# Fitting an antibody to the strands of a thermonuclease family protein

Lysine and arginine pose a double problem for a binder: their charged tips need water or a polar partner, while their long stems are greasy. At this site on a thermonuclease family protein from an Omnitrophica bacterium, they share a surface of strands and loops with leucine, threonine and glutamine. An antibody Fv had to accommodate that mixture.

The target sequence: MTQTQRNTTLTLLLLTAAIVGALVERTPSPSSQIPTDQALSGTVLTVADGDTMTLRVDGQKVKVRLQGIDCPERQQAYGQEAGDFIREQVQGEQVEVRKLGVDQYDRVLGEVFLNGENLNKELLREGLAWWYEKHARDRTDYRDLQDEAKREGRGLWSDPDAIPPWEFRWKERE

The starting Fv: VH: QVQLVQSGAEVKKPGASVKVSCKASGYTFTDSFINWVRQAPGQGLEWMGEIVPETGLAYYDEKFQGRVTMTRDTSISTAYMELSRLRSDDTAVYYCAREDIEKLDGFDYWGQGTTVTVSS VL: DIQMTQSPSFLSASVGDRVTITCRASQSDYSNFAWYQQKPEKAPKRLIYKASNLDSGVPSRFSGSGSGTEFTLTISSLQPEDFATYYCQQQQGVPPTFGQGTKLEIK

Predicted structure:
């Protein structure tokens, strides 16, 4: 399966999800996936990379880090593709965030939803992010999505010698 | 080194418009928010609005809503602020200032300022 | 809007003095404060970001502190080149607002 076929499949899936999302949104509510005491929503102002974005929430700028995954660095193979994948979908759009915490850099850690679609999971499914087991050990659904992407040779998994971003960052320091 | 260079001084009559430019260099233009701040003679700093260079989204202070338009041209790393229906109390120095999109820690680099004088 | 009130608005001090400028926010819990120095006919220059972090190249006699609704800028030993107007700014709320300024004169 070529990168073009995967991109075409992804595009059709997202367009299909948007069309189905409009029909399905009459039945299920996207907000039902996010606890009310952990939910926030806002317009995406910028996408720094595949796992980091800035929202405007009630007028305030809020940095969001996609919890439980790690996208390739910008200078790493598939880093640009991960960023483009998210940016093309969410830039300027309203998203919902399931807040799971705040890190030492004052980023909201969470899962990001566009029209009910979990983007943390979409990145894993498309081979554009790694499951970050150290910080998300209980997320066997993330593991399963990563394993599916590996079996299908999607995105970064088309390279049998792919290294995780945390190893890439450590080697850059050498 | 990061640098913001603004267009030159302007003298305008009441009712006219002014468009100030702010050319960025020394960094990736889309890695910042560009803010516009004005300062009337002898007065403090007044935030007018911001633009997101990557998308062109702009957010204005209510005081200026309907009179201000902020735009950019990413091909030349330049932001613009246009203020219409000028009044004498719009006489001020107009600054552009950048905020790093990652740090969100205030305005770390400022343009030199553009003096706009509105007189009849 | 979050109102930022600086105190004092005007301050006269001698070289070597310890100077403190206070900024109060109308709403609490904003650690995303910046302090700016502006000399006559110049653009503002950031001194402090996130309440207490010194910007690159700023002399160590400058320091910032505070949390909640009250923040301070301190100059530990005033120098002649510190004659300027100082502004605080909050970046947490919208619009990001400045204090009215504190004009510091050297006696």
């Amino acid at each position: 399966m070529t990168q073009t076929q995967r991109n075409t499949t992804l595009t059709l899936l997202l367009l299909t999800a948007a069309i189905v999302g409009a029909l399905v949104e009459r039945t299920p509510s996207p907000s039902s996936q996010i606890p009310t005491d952990q939910a926030l929503s806002g317009t995406v102002l910028t996408v720094a990379d595949g796992d980091t974005m800035t929202l405007r929430v009630d007028g305030q700028k809020v940095k969001v880090r996609l919890q439980g995954i790690d996208c390739p660095e910008r200078q790493q193979a598939y880093g640009q593709e991960a960023g483009d994948f998210i940016r093309e979908q969410v830039q300027g759009e309203q998203v919902e965030v399931r807040k799971l915490g705040v890190d030492q850099y004052d980023r909201v850690l969470g899962e990001v939803f566009l029209n009910g679609e979990n983007l943390n999971k979409e990145l894993l499914r498309e081979g554009l992010a790694w499951w970050y087991e150290k910080h998300a050990r209980d997320r066997t659904d993330y593991r399963d999505l990563q394993d599916e992407a590996k079996r299908e040779g999607r995105g970064l998994w088309s390279d049998p010698d792919a290294i995780p971003p945390w190893e890439f960052r450590w080697k850059e320091r050498e | 080194q990061v640098q913001l260079v603004q267009s030159g001084a302007e003298v305008k009559k009441p009712g006219a418009s002014v468009k100030v430019s702010c050319k960025a260099s020394g960094y990736t233009f889309t890695d910042s928010f560009i803010n516009w701040v004005r300062q009337a003679p002898g007065q403090g700093l007044e935030w007018m609005g911001e633009i997101v260079p990557e998308t062109g989204l702009a957010y204005y202070d209510e005081k200026f809503q309907g009179r201000v338009t902020m735009t950019r041209d990413t091909s030349i790393s330049t932001a613009y602020m246009e203020l219409s229906r000028l009044r004498s109390d719009d006489t001020a120095v107009y600054y552009c200032a950048r905020e790093d999109i990652e740090k969100l820690d205030g305005f770390d680099y400022w343009g030199q300022g553009t003096t706009v004088t509105v007189s009849s | 809007d979050i109102q930022m009130t600086q105190s004092p608005s005007f301050l006269s001090a001698s070289v070597g003095d310890r100077v403190t400028i206070t900024c109060r926010a109308s709403q609490s819990d904003y650690s995303n404060f910046a302090w700016y120095q502006q000399k006559p006919e110049k653009a503002p220059k950031r001194l402090i970001y996130k309440a207490s972090n010194l910007d690159s190249g700023v002399p160590s006699r400058f320091s910032g502190s505070g949390s909640g609704t009250e923040f301070t800028l301190t100059i530990s030993s005033l120098q002649p080149e510190d004659f300027a107007t100082y502004y605080c700014q909050q970046q947490q709320g919208v619009p990001p607002t400045f204090g009215q300024g504190t004009k510091l004169e050297i006696k």

Every structure and binding outcome described here was computed, and none was measured. Heavy and light chain residues carry the prefixes H: and L:, target residues have no prefix, and numbering is sequential along each chain.

In the starting model, H:Phe33 lay against Leu45, Thr46 and Lys61, while heavy chain glutamates paired with Arg56, Lys61 and Arg87. A script chose the mutations, and each variant was built from and compared with the best design so far, called the reference.

## 1. H:Y59Q/L104Y

The first variant, H:Y59Q/L104Y, scored below the starting design. H:Tyr59 in CDR-H2 had rested against Arg56, and H:Leu104 in CDR-H3 against Lys61 and Lys63. The variant could not be placed reliably on the target, so its contacts were unknown. Leucine may suit the lysine stems better than a broad aromatic ring does, but either mutation could have been responsible.

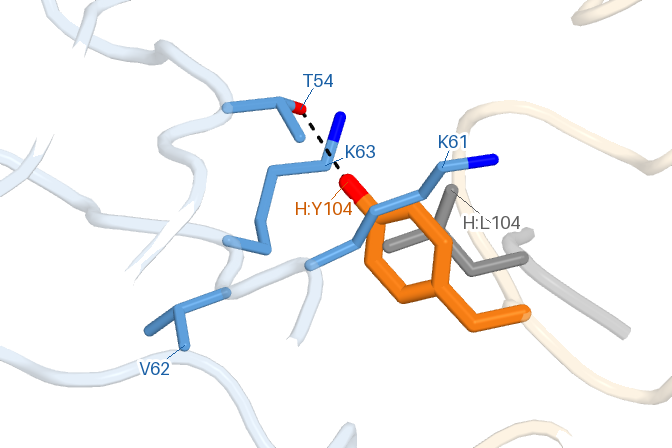
H:L104Y beside Thr54, Lys61 and Lys63, with the old side chain in gray, the new one in orange and target residues in blue. The close-ups each come from a single predicted structure, whose polar contacts are dashed; the discussion ignores those that don't recur across predictions.

## 2. L:V94Y

With L:V94Y in CDR-L3, computed binding went down. The valine had sat against Gly59 in a target loop, whereas the tyrosine variant yielded no dependable complex. Glycine lets a neighbor approach the backbone closely, and a large ring may not have fitted at that distance.

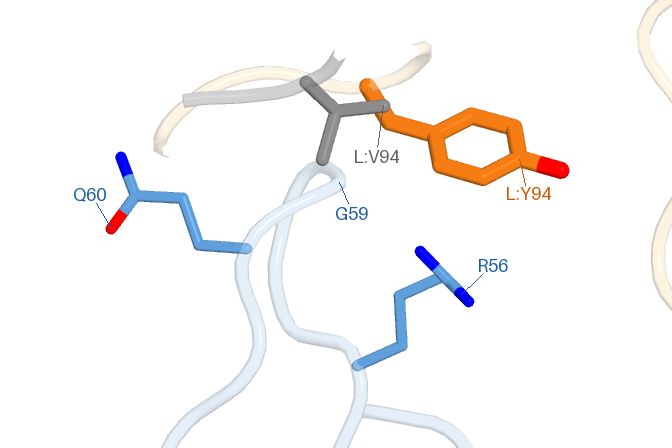
L:V94Y with Arg56, Gly59 and Gln60.

## 3. H:D31I

H:D31I, which replaced an acid in CDR-H1 with a branched hydrocarbon, was computed to be unfavorable. The aspartate had made no consistent contact with the target, and the variant's binding mode was uncertain. The contacts did not explain this loss.

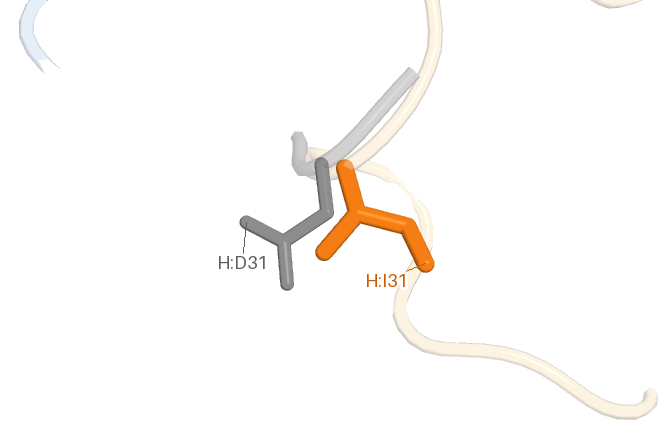
H:D31I, with no target residue near enough to be drawn.

## 4. H:F33D/L104D

Introducing aspartates through H:F33D/L104D gave a design that was inferior by the score. H:Phe33 in CDR-H1 and H:Leu104 had together covered Leu45, Thr46, Lys61 and Lys63, and no convincing arrangement emerged without them. Acids might seem natural partners for lysines, but aspartate is short and costly to remove from water. The loss of nonpolar surface at one or both positions probably outweighed any added attraction.

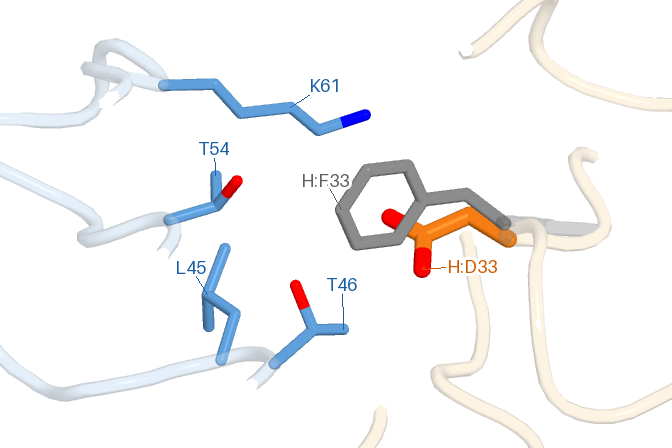
H:F33D near Leu45, Thr46 and Lys61, with the variant laid onto the earlier design's pose.

## 5. L:G93K

L:G93K scored above the starting design and became the reference. The glycine in CDR-L3 had only grazed Gln60, and the lysine did no more, so the contacts offered no clear reason for the gain. One possibility is that replacing a flexible glycine steadied the loop.

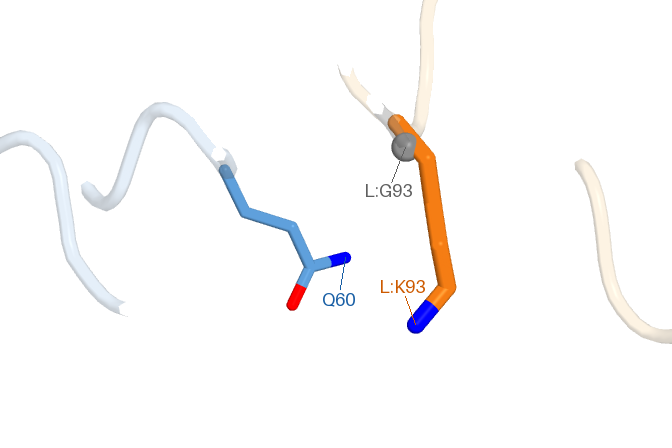
L:G93K beside Gln60.

## 6. H:F33W/E102F

Computed binding went down sharply with H:F33W/E102F. H:Phe33 had fitted against Leu45, Thr46 and Lys61, and H:Glu102 in CDR-H3 had hydrogen-bonded to Lys63 through its own backbone. The new interface could not be modelled with confidence. Tryptophan may have been too large, or losing an acid near Lys63 may have hurt; the pairing left both explanations open.

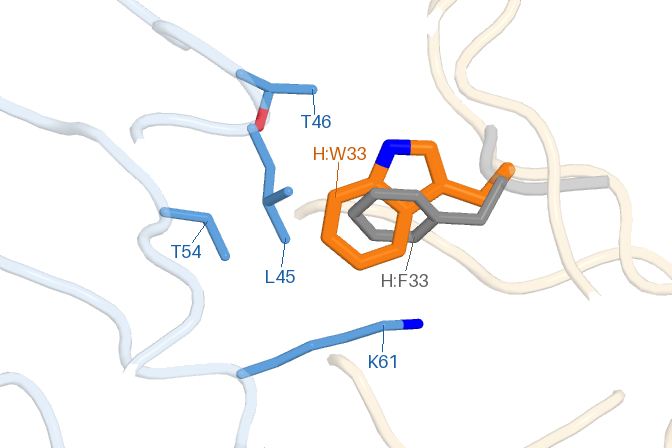
H:F33W among Leu45, Thr46, Thr54 and Lys61.

## 7. H:V52I/L104Q

H:V52I/L104Q scored far below the reference. H:Val52 in CDR-H2 had touched Leu45, while H:Leu104 had lain along Lys61 and Lys63, and the variant found no trustworthy fit. Isoleucine adds bulk, and glutamine puts a polar amide in place of hydrocarbon. Either could have disturbed the packing, although this was the third losing variant to lack H:Leu104.

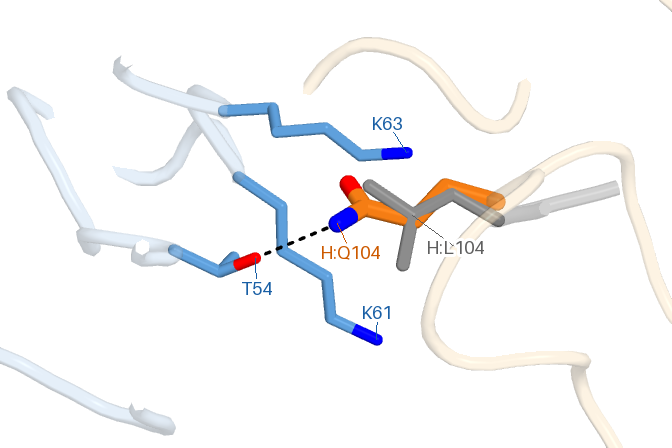
H:L104Q with Thr54, Lys61 and Lys63.

## 8. H:F33L/E102M

The pair H:F33L/E102M was computed to be strongly unfavorable. With the variant's placement unresolved, nothing showed whether the packing around Leu45 or the backbone bond to Lys63 survived. Leucine keeps phenylalanine's greasiness but lacks its flat face, and methionine has roughly glutamate's reach without its charge. As in variant 6, both positions changed together, so their effects could not be separated.

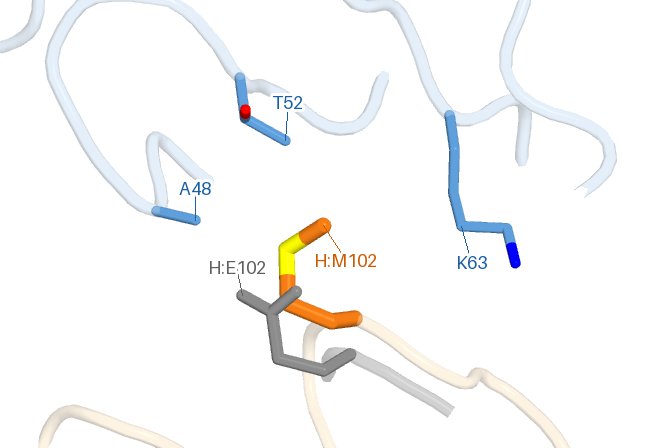
H:E102M near Ala48, Thr52 and Lys63.

## 9. H:E54Q/I101V

Computed binding went up with H:E54Q/I101V, and both mutations joined L:G93K in the reference. In CDR-H2, H:Glu54 had formed a salt bridge with Arg87. The glutamine instead nestled against Thr46, hydrogen-bonded to the backbone of Val47, and used its own backbone to bond with Gln91. In CDR-H3, H:Val101 kept the isoleucine's contact with Thr46.

Elsewhere, H:Thr55 gained contact with Leu45, and L:Val94 formed a backbone-to-backbone hydrogen bond with Gly59. An amide can donate hydrogen bonds where a carboxylate can only accept, which may suit the exposed strand, but the valine could also have contributed.

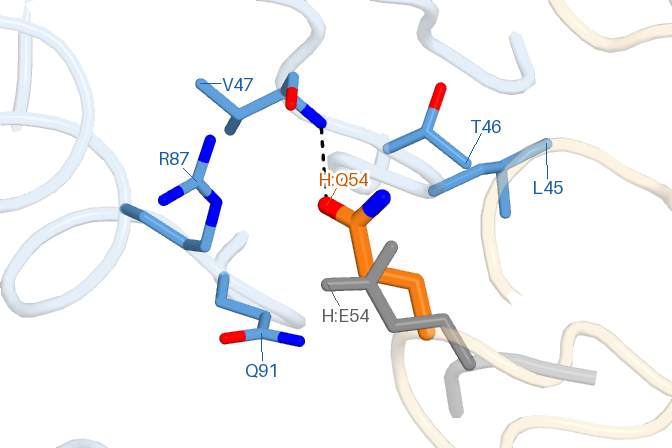
H:E54Q with Thr46, Val47, Arg87 and Gln91.

## 10. H:T55S/Y59V

H:T55S/Y59V, which shrank two CDR-H2 side chains, was superior by the score and was carried forward. H:Thr55 had leaned on Leu45 and Gln91; serine stayed against Gln91 and hydrogen-bonded to the backbone of Leu45. H:Val59 only brushed Arg56, where the tyrosine had made fuller contact.

H:Leu57 also came to rest on Gly92, while H:Gln54 lost its backbone bond to Gln91 and H:Val101 lost its packing against Thr46. The smaller residues may have let the loop settle differently along the strand, though neither was tested alone.

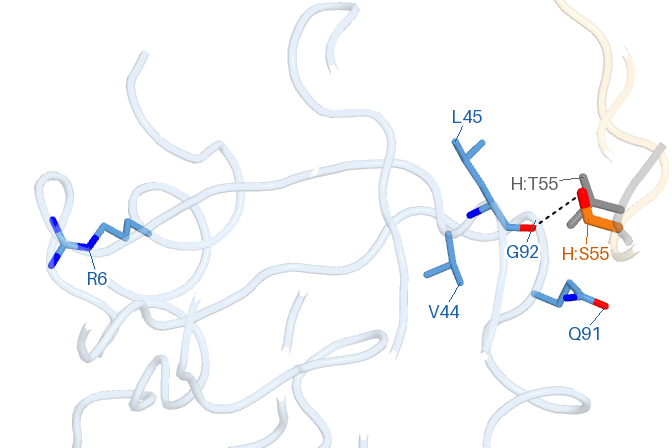
H:T55S near Val44, Leu45, Gln91 and Gly92.

## 11. L:Q92F/V94I

L:Q92F/V94I scored about level with the reference and was not kept. L:Gln92 in CDR-L3 had hydrogen-bonded to Gln60, whereas phenylalanine made only glancing contact with Gly59 and Gln60. L:Ile94 preserved the valine's packing and backbone bond at Gly59 and also reached Arg56. A loss and a gain may have cancelled, or neither may have mattered much.

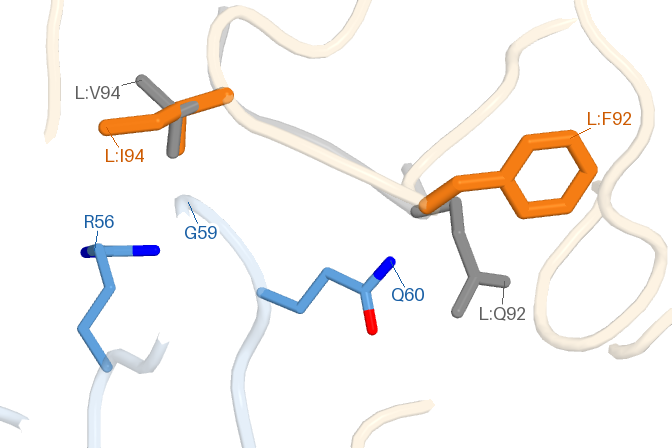
L:Q92F/V94I beside Arg56, Gly59 and Gln60.

## 12. H:Q54A/L:K93G

Combining the two chains' mutations in H:Q54A/L:K93G was computed to be unfavorable. In the current reference, H:Gln54 lay against Thr46 and Gln91 and hydrogen-bonded to Arg87, Gln91 and the Val47 backbone. Alanine offered only contact with Thr46 and a bond from its own backbone to Gln91.

L:Lys93, which by now rested on Gly59 and Gln60, gave way to a glycine that scarcely reached them, and L:Val94 lost its packing against Gly59. Both regions of the interface thinned, so the loss could have come from either.

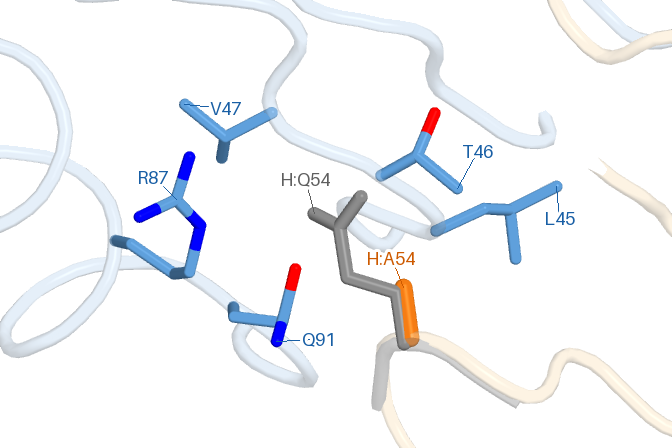
H:Q54A with Thr46, Val47, Arg87 and Gln91.

## 13. H:F107Y/L:V94I

Computed binding was essentially unchanged by H:F107Y/L:V94I, and the reference stood. Neither H:Phe107 nor its replacement in CDR-H3 made lasting contact with the target. L:Ile94 again held on to Gly59 and extended to Arg56, an added contact that brought no evident benefit.

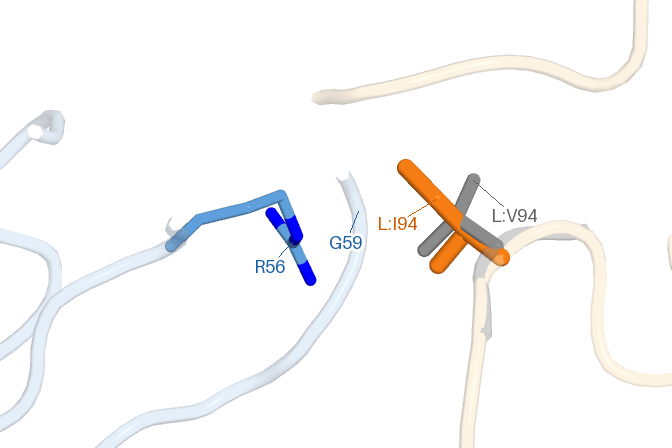
L:V94I with Arg56 and Gly59.

## 14. H:E50Q/S55K

By the score, H:E50Q/S55K was far inferior. H:Glu50 in CDR-H2 had formed salt bridges with Arg56 and Lys61, and H:Ser55 had bonded to the Leu45 backbone. No reliable complex was predicted for the variant. Removing an acid and adding a base plausibly worsened the charge match with this basic surface, and lysine may also have been too long for the serine's place.

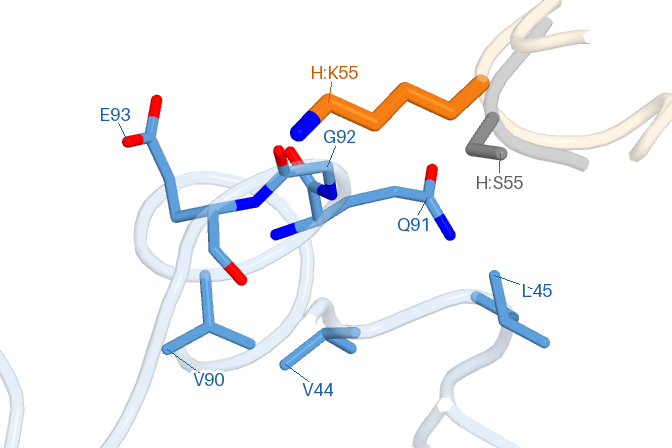
H:S55K near Leu45, Gln91 and Gly92, with the variant superimposed on the earlier design's pose.

## 15. H:V59Y/L:V94I

H:V59Y/L:V94I was computed to be roughly neutral and was not adopted. H:Val59 had skimmed Arg56, and the restored tyrosine found no regular partner. L:Ile94 once more touched Arg56 while retaining its hold on Gly59. This suggested that H:Val59 mattered little and hinted that the serine drove the gain in variant 10, although the accompanying light chain mutation prevented a clean test.

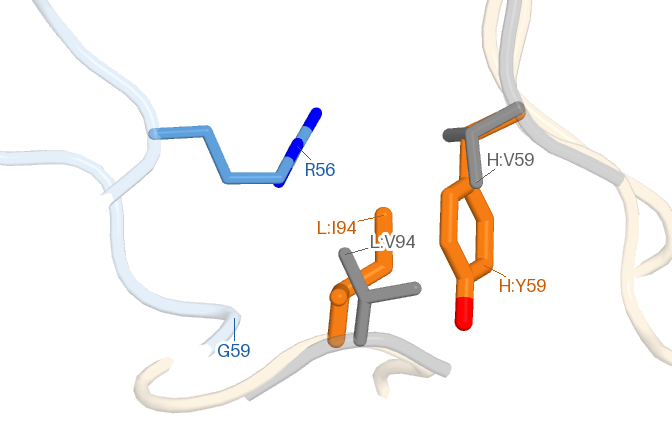
H:V59Y/L:V94I beside Arg56 and Gly59.

## 16. H:L57P/E99K

The variant H:L57P/E99K scored far below the reference. H:Leu57 in CDR-H2 had covered Gly92, and H:Glu99 in CDR-H3 had formed a salt bridge with Lys61; afterward, the antibody's position on the target was uncertain. Reversing the charge probably set one lysine against another, while proline could have distorted CDR-H2. Either might have been enough.

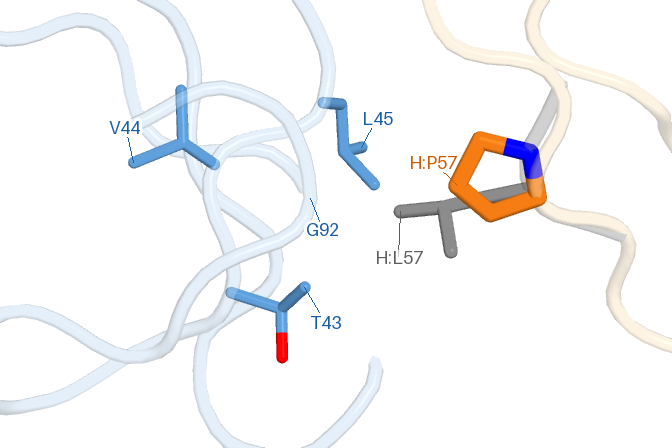
H:L57P near Thr43, Leu45 and Gly92, with the variant overlaid on the earlier design's pose.

## What this target wants from a binder

The best design was variant 10, carrying H:E54Q/T55S/Y59V/I101V and L:G93K. It scored far above the starting design, and its interface was predicted with confidence.

Its sequence: VH: QVQLVQSGAEVKKPGASVKVSCKASGYTFTDSFINWVRQAPGQGLEWMGEIVPQSGLAVYDEKFQGRVTMTRDTSISTAYMELSRLRSDDTAVYYCAREDVEKLDGFDYWGQGTTVTVSS VL: DIQMTQSPSFLSASVGDRVTITCRASQSDYSNFAWYQQKPEKAPKRLIYKASNLDSGVPSRFSGSGSGTEFTLTISSLQPEDFATYYCQQQQKVPPTFGQGTKLEIK

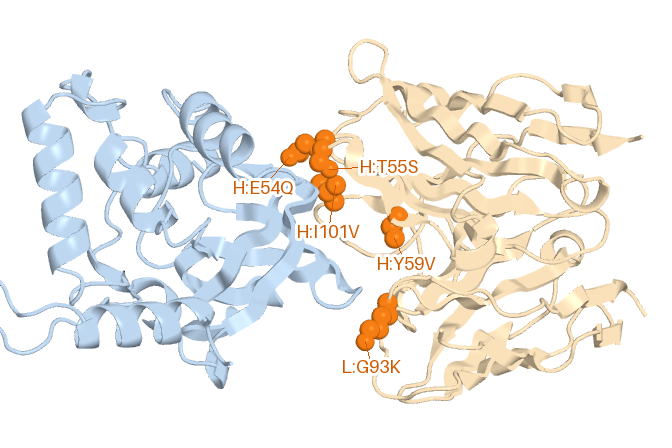
The whole final complex, with the target in pale blue, the binder in pale orange and side chains that differ from the start as orange spheres.

The predictions favor acids facing the target's basic cluster: H:Glu50 with Arg56 and Lys61, H:Glu99 with Lys61, and H:Glu102 with Lys63. Alongside them, they favor nonpolar side chains, with H:Phe33 over Leu45, Thr46 and Lys61, H:Val52 at Leu45, H:Leu57 at Gly92, and H:Leu104 along Lys61 and Lys63.

At the exposed backbone of Leu45 and Val47, the preference appears to be for neutral hydrogen-bonding groups, namely the small hydroxyl of H:Ser55 and the amide of H:Gln54. At the loop containing Gly59 and Gln60, L:Lys93 is favored over glycine, and L:Val94 or a similarly compact isoleucine fits. H:Val59, H:Phe107 and L:Gln92 appear more tolerant of change.

The predictions argue against tyrosine in place of L:Val94 and isoleucine in place of H:Asp31. Less certainly, because the evidence came from paired mutations, they also argue against reshaping H:Phe33, making H:Leu104 polar, or removing or reversing the acids that face Arg56, Lys61 and Lys63.